Student: Which surface of the target does the binder cover?

Tutor: The target is a mechanosensitive ion channel domain-containing protein from Thiobacillus sp. The binder, a nanobody, covers part of a helix, the neighbouring strands and nearby loops, a largely hydrophobic patch bordered by charges. All structures and changes in binding here come from computation, with nothing measured at the bench.

Student: Here are the sequences, numbered sequentially rather than by an antibody scheme.

Target: MNRRLDIEVGVAYGSDPAQVVALLKRVIAATPDVAQHPEPTVLFLRLGASSLDFSVRACTHDFSNWANVRSDLMTRIYAALNEAGIEIPFPQQDLHLRSVSEQAAAMLATPRPTADES

Starting binder: EVQLVESGGGVVQPGGSLRLSCAASGSIFSIDFMAWYRQAPGKQRELVALITDDGDIISADSVKGRFTISRVNAKDTVYLQMNSLRPEDTALYYCYMLVLLSDRLEDYWGQGTLVTVSS

Backbone model:
Amino acid sequence: MNRRLDIEVGVAYGSDPAQVVALLKRVIAATPDVAQHPEPTVLFLRLGASSLDFSVRACTHDFSNWANVRSDLMTRIYAALNEAGIEIPFPQQDLHLRSVSEQAAAMLATPRPTADES
Amino acid sequence: EVQLVESGGGVVQPGGSLRLSCAASGSIFSIDFMAWYRQAPGKQRELVALITDDGDIISADSVKGRFTISRVNAKDTVYLQMNSLRPEDTALYYCYMLVLLSDRLEDYWGQGTLVTVSS
Repeated sequence: MNRRLDIEVGVAYGSDPAQVVALLKRVIAATPDVAQHPEPTVLFLRLGASSLDFSVRACTHDFSNWANVRSDLMTRIYAALNEAGIEIPFPQQDLHLRSVSEQAAAMLATPRPTADES
Repeated sequence: EVQLVESGGGVVQPGGSLRLSCAASGSIFSIDFMAWYRQAPGKQRELVALITDDGDIISADSVKGRFTISRVNAKDTVYLQMNSLRPEDTALYYCYMLVLLSDRLEDYWGQGTLVTVSS
């Protein structure tokens, strides 16, 4: 039995949406305990007040450790966005969770100090 | 399986107009967002305009007020109406779609249609 994960990620206006989609898909594929089936989904949710809002929707094999898997995925997403130089203007907002536990509000958004890779 | 086919590019004088279209073919459940990108010679690809399945739109500052993106979901088609064209709009224009297939989500790019603005 898989548990559903729904992570909302905001990036700055001016970011390249196709780049964001590709990056999110790579991070999901590399994250342990994210189920391959049903296949994870990346959606462009909305034009937010200060951000382009995306949703990562996936399932986890680890029913009893769902919150840790979600936290790991969120951390990896933010690290990858920072490494790619994609600005995160606001803390991530959680969608309505129907899970049995309340997670911390938003994962820490870390500004990237950036060194251009070459 | 899924292919995006752009059309509508061409040569036009400054101040002129063009309408680009891009249709997706194949077995498609739905399309999340559709977008137009462009790449001028020697420049990086940039987003021109994007439209979500709910109809929300974002456009690059350089084209606001001149370009209008729209979509027709029943035809899996996105359009870019380009008015008041300038020489700096000369570029290869690509459509992009984030497509939900029956069992997965995949992104697709068209091959591009050339727009040349010159007198």

This binder is our first template, the best design so far, on which substitutions are made. What does F33S/L50A/L98R do?

Tutor: The binder's Phe33 in CDR1 and Leu50 in CDR2 rest on the target's Pro17 and Phe44, and Leu98 in CDR3 on its Val21. Predicted binding is weaker, with no reliable placement. Shrinking two hydrophobic side chains and charging a third probably undermines the packing.

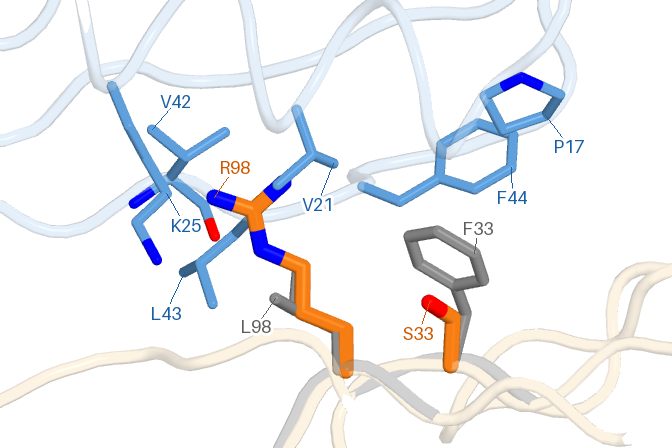
L98R and F33S on the template's pose near target Pro17, Val21 and Phe44, with old side chains gray, new ones orange and target residues blue. In every panel, a dashed line is a polar contact in that particular model; the text goes by what most predictions agree on, which may be fewer bonds.

Student: And D32N/L101E?

Tutor: Asp32 in CDR1 hydrogen-bonds to the target's Phe44 backbone, while Leu101 in CDR3 has no stable contact. This is a large predicted gain and becomes the template. Asn32 keeps the bond and adds packing against the target's Leu43 and Phe44; Glu101 makes no lasting contact either. A neutral amide may suit this greasy strand better than a charge, though neither substitution is tested alone.

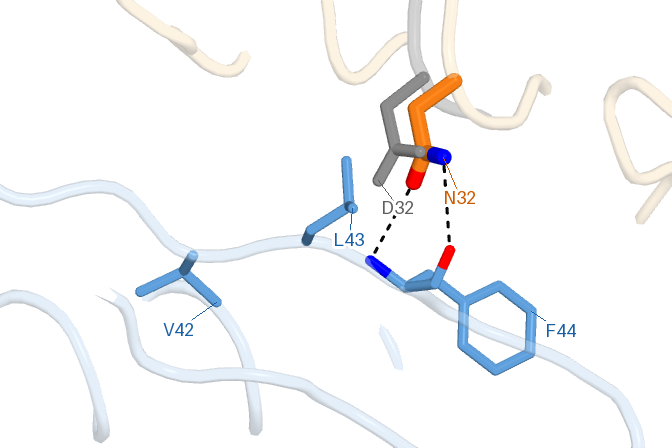
D32N beside target Val42, Leu43 and Phe44.

Student: What about L98F/E106V?

Tutor: Leu98 touches the target's Val21, and Glu106 in CDR3 forms a salt bridge with its Lys25. The variant is expected to be a weaker binder. Phe98 spreads over the target's Val21, Lys25 and Val42, and the binder's Leu105 gains a backbone hydrogen bond to Lys25, but Val106 only grazes that lysine. The extra contacts apparently cannot replace the charge pair.

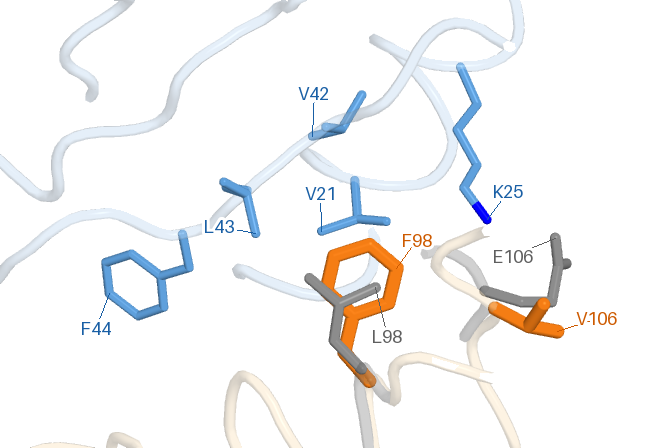
L98F and E106V near target Val21, Lys25 and Val42.

Student: How does D56I/D107Q fare?

Tutor: Asp56 in CDR2 lies against the target's Leu47; Asp107 in CDR3 touches its Val21 and pairs with Lys25. Predicted binding is much weaker, and the pose is uncertain. Glutamine cannot form a salt bridge, which may contribute.

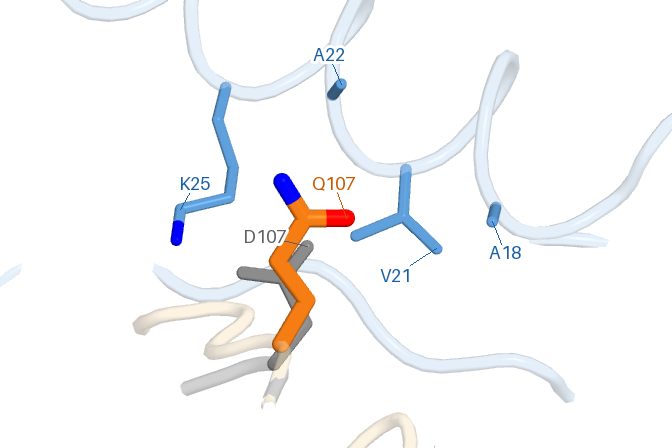
D107Q on the template's pose near target Val21 and Lys25.

Student: And N32F/T52V?

Tutor: Asn32 holds the target's Leu43 and Phe44, and Thr52 in CDR2 also touches Phe44. The predicted loss is large, with no dependable pose. Both substitutions remove hydrogen-bonding groups, which may matter beside an exposed strand backbone.

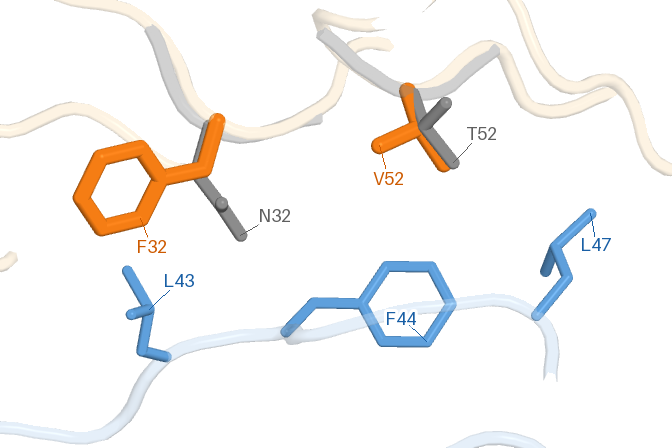
N32F and T52V on the template's pose near target Leu43, Phe44 and Leu47.

Student: What happens with L50R/E106D?

Tutor: Leu50 covers the target's Pro17 and Phe44, and Glu106 pairs with its Lys25. This is expected to be a far weaker binder, without a settled pose. Aspartate keeps the negative charge, so the likelier cause is arginine on a nonpolar patch.

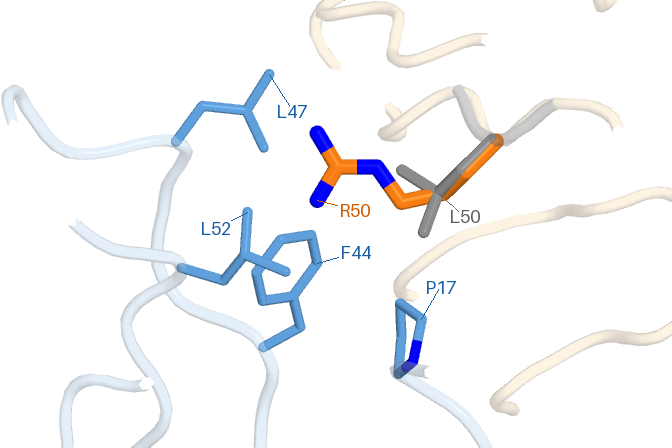
L50R on the template's pose near target Pro17, Phe44, Leu47 and Leu52.

Student: What does T52N/Y96L do?

Tutor: Thr52 touches the target's Phe44, and Tyr96, at the base of CDR3, its Ala18. Predicted binding is much weaker. Both contacts survive, and Asn52 adds a hydrogen bond to the target's Leu45 backbone. The binder's Ile58 and Leu105 gain contacts too, but its Phe33 leaves the target's Pro17. That shift may matter, though the contacts do not clearly explain the outcome.

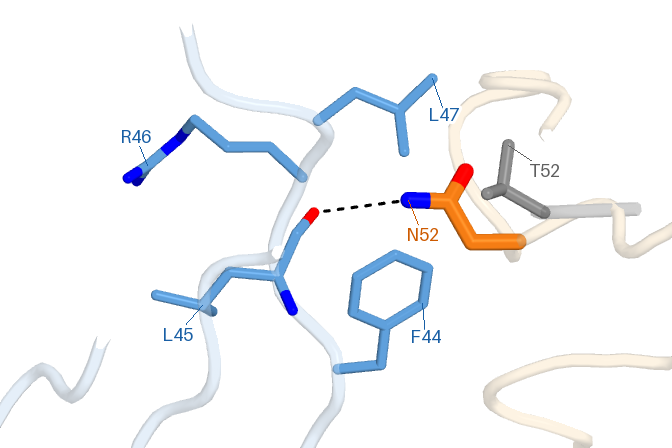
T52N beside target Phe44 and Leu45.

Student: And F33Y/L50F/I58P?

Tutor: Phe33 sits on the target's Pro17, Val21 and Phe44, Leu50 on Pro17 and Phe44, and Ile58 in CDR2 on the target's Leu47. A large predicted loss follows, with no trustworthy placement. Proline could distort the binder's strand, or the tyrosine hydroxyl could fit poorly; this trial cannot separate the three.

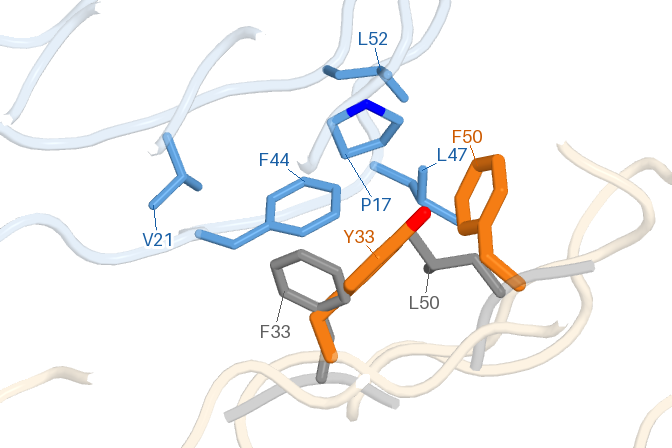
F33Y and L50F near target Pro17, Val21, Phe44 and Leu47.

Student: How about L105T/E106D?

Tutor: Leu105 in CDR3 rests on the target's Thr41 and Leu43, and Glu106 pairs with its Lys25. Predicted binding is stronger, so this becomes the template. Thr105 still touches Thr41, Asp106 keeps the salt bridge, and the binder's Leu100 now meets Leu43. Shorter side chains may let the loop settle closer. Since E106D appears here too, L50R looks more responsible for the earlier loss.

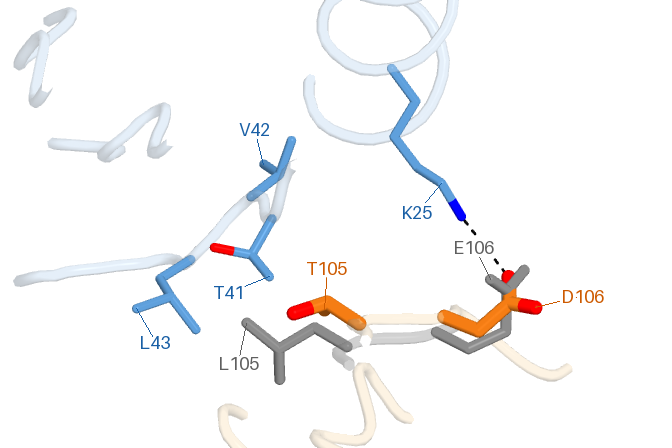
L105T and E106D near target Lys25, Thr41 and Leu43.

Student: What about Y96R/L98T/L100I?

Tutor: These CDR3 residues touch the target's Ala18, Val21 and Leu43, respectively. The variant is expected to be a much weaker binder, and its position is unresolved. Adding a charge and a hydroxyl against nonpolar helix residues is a plausible cause.

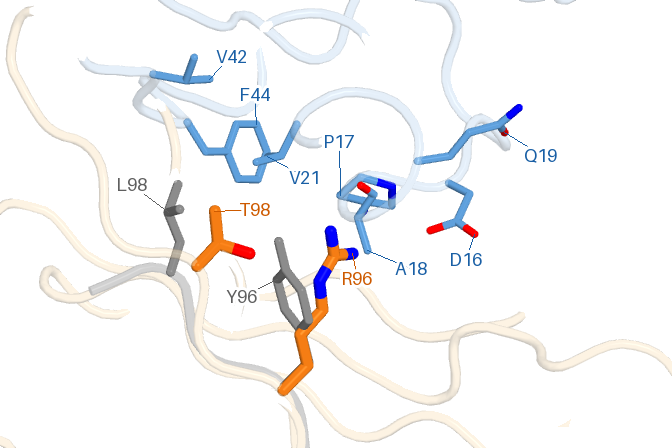
L98T and Y96R on the template's pose near target Ala18 and Val21.

Student: And N32S/D103I?

Tutor: Asn32 packs against the target's Leu43 and Phe44 and bonds to the latter's backbone; Asp103 in CDR3 just brushes its Glu39. The predicted loss is large, with no credible pose. Serine may be too short to do asparagine's job.

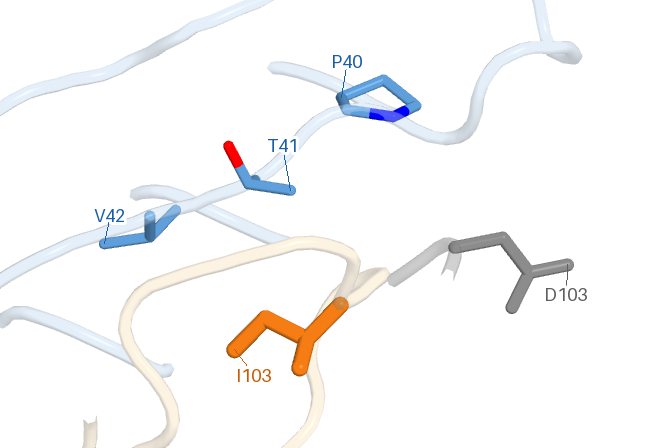
D103I on the template's pose near target Pro40, Thr41 and Val42.

Student: What if it is N32S/D106Q?

Tutor: Asn32 has those same contacts, and Asp106 pairs with the target's Lys25. Predicted binding is far weaker, and the placement is doubtful. The recurrence casts suspicion on Ser32, but Gln106 also gives up a charge pair.

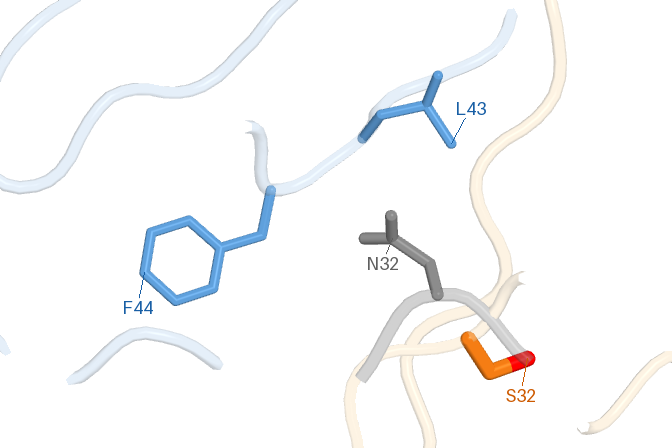
N32S on the template's pose beside target Leu43 and Phe44.

Student: How does Y96S/R104A fare?

Tutor: Tyr96 lies on the target's Ala18, and Arg104 in CDR3 against its Glu39. This is a large predicted loss, leaving no reliable pose. Two big side chains become small, probably stripping contact from both sides of the site.

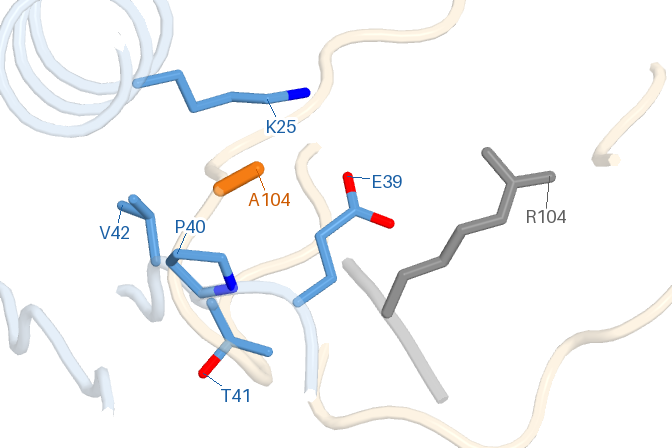
R104A on the template's pose near target Glu39 and Thr41.

Student: And F33Y/R104G?

Tutor: Phe33 covers the target's Pro17, Val21 and Phe44, while Arg104 touches its Glu39. The design is expected to be a much weaker binder, with an uncertain pose. A hydroxyl may be unwelcome in that hydrophobic cluster, and glycine removes a positive charge and could loosen CDR3.

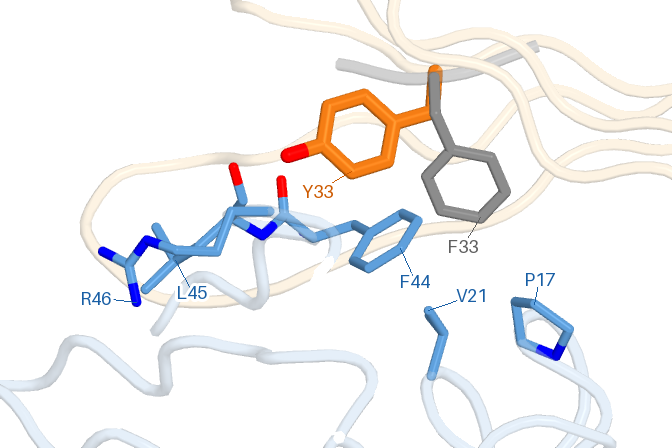
F33Y on the template's pose near target Pro17, Val21 and Phe44.

Student: What does L50F/I58V/L98V do?

Tutor: Leu50 touches the target's Pro17 and Phe44, Ile58 its Leu47 and Leu52, and Leu98 its Val21. The result is a predicted gain and the new template. Phe50 spans the target's Pro17, Phe44, Leu47 and Leu52. Val58 keeps Leu47, Val98 only skims the surface, and the binder's Arg104 now forms a salt bridge with Glu39. The ring probably fills the patch better when its neighbours allow: L50F was part of a predicted loss alongside F33Y/I58P.

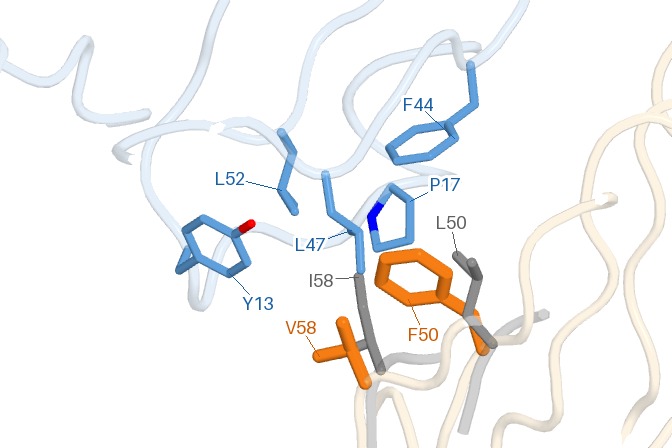
L50F and I58V near target Pro17, Phe44, Leu47 and Leu52.

Student: What about F33Y/R104K?

Tutor: Phe33 contacts the target's Pro17, Val21 and Phe44, and Arg104 pairs with its Glu39. Predicted binding is much weaker. Tyr33 keeps Pro17 and Phe44 but loses Val21, and Lys104 scarcely reaches Glu39. Even conservative substitutions seem to disturb the fit here, though either could dominate.

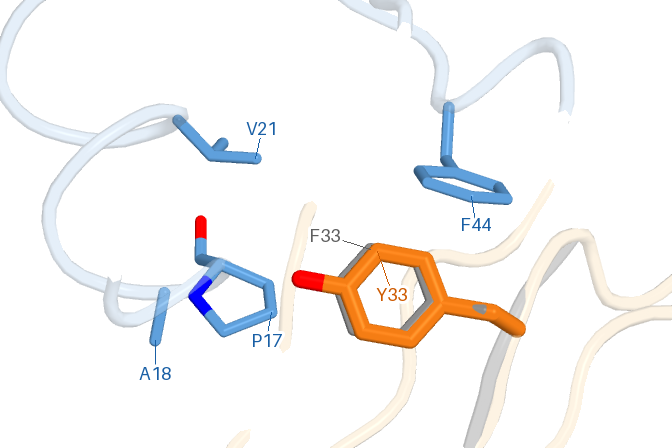
F33Y near target Pro17, Val21 and Phe44, with the old binder laid onto the new pose.

Student: And F33R/F50M?

Tutor: Both rings touch the target's Pro17 and Phe44; Phe33 also reaches its Val21, and Phe50 its Leu47 and Leu52. The predicted loss is large, with no convincing placement. A charge and a flexible chain probably replace these flat hydrophobic faces poorly.

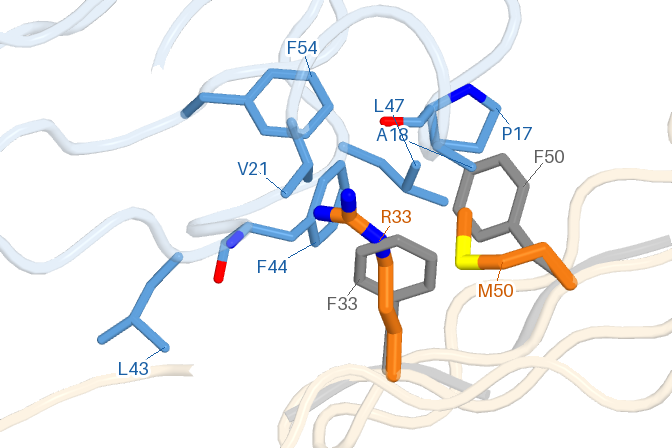
F33R and F50M on the template's pose near target Pro17, Val21, Phe44 and Leu47.

Student: Which design is best overall?

Tutor: The one carrying D32N/L50F/I58V/L98V/L101E/L105T/E106D. It is expected to be a much stronger binder than the start, and its interface is modelled with confidence.

Final binder: EVQLVESGGGVVQPGGSLRLSCAASGSIFSINFMAWYRQAPGKQRELVAFITDDGDIVSADSVKGRFTISRVNAKDTVYLQMNSLRPEDTALYYCYMVVLESDRTDDYWGQGTLVTVSS

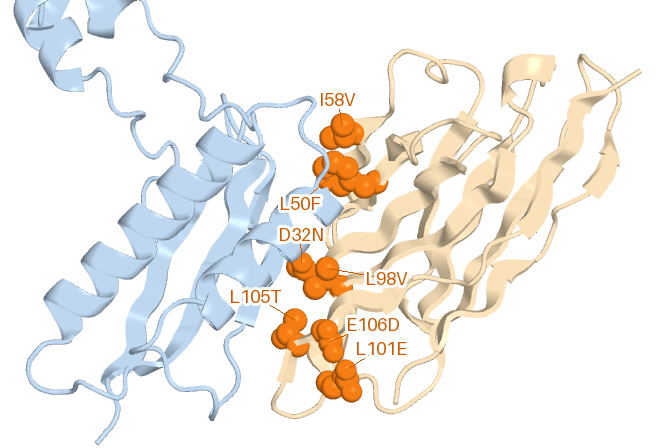
The final complex, with the target pale blue, the binder pale orange and substituted side chains as orange spheres.

Student: So what does this target want from a binder?

Tutor: The predictions favor a hydrophobic centre, with phenylalanines at binder positions 33 and 50 covering the target's Pro17, Val21, Phe44, Leu47 and Leu52. Beside them, the binder's Asn32 bonds to the Phe44 backbone, and its Tyr96 and framework Tyr37 and Trp109 cover the target's Ala18. At the rim, they favor acids at binder positions 106 and 107 for the target's Lys25, and arginine at 104 for its Glu39. Modest side chains fit at binder positions 58, 98 and 105.

They argue against putting charges or hydroxyls in the centre, shrinking Asn32 or Tyr96, and giving up the rim's salt bridges. Because substitutions always come in groups, each single-position preference remains an inference.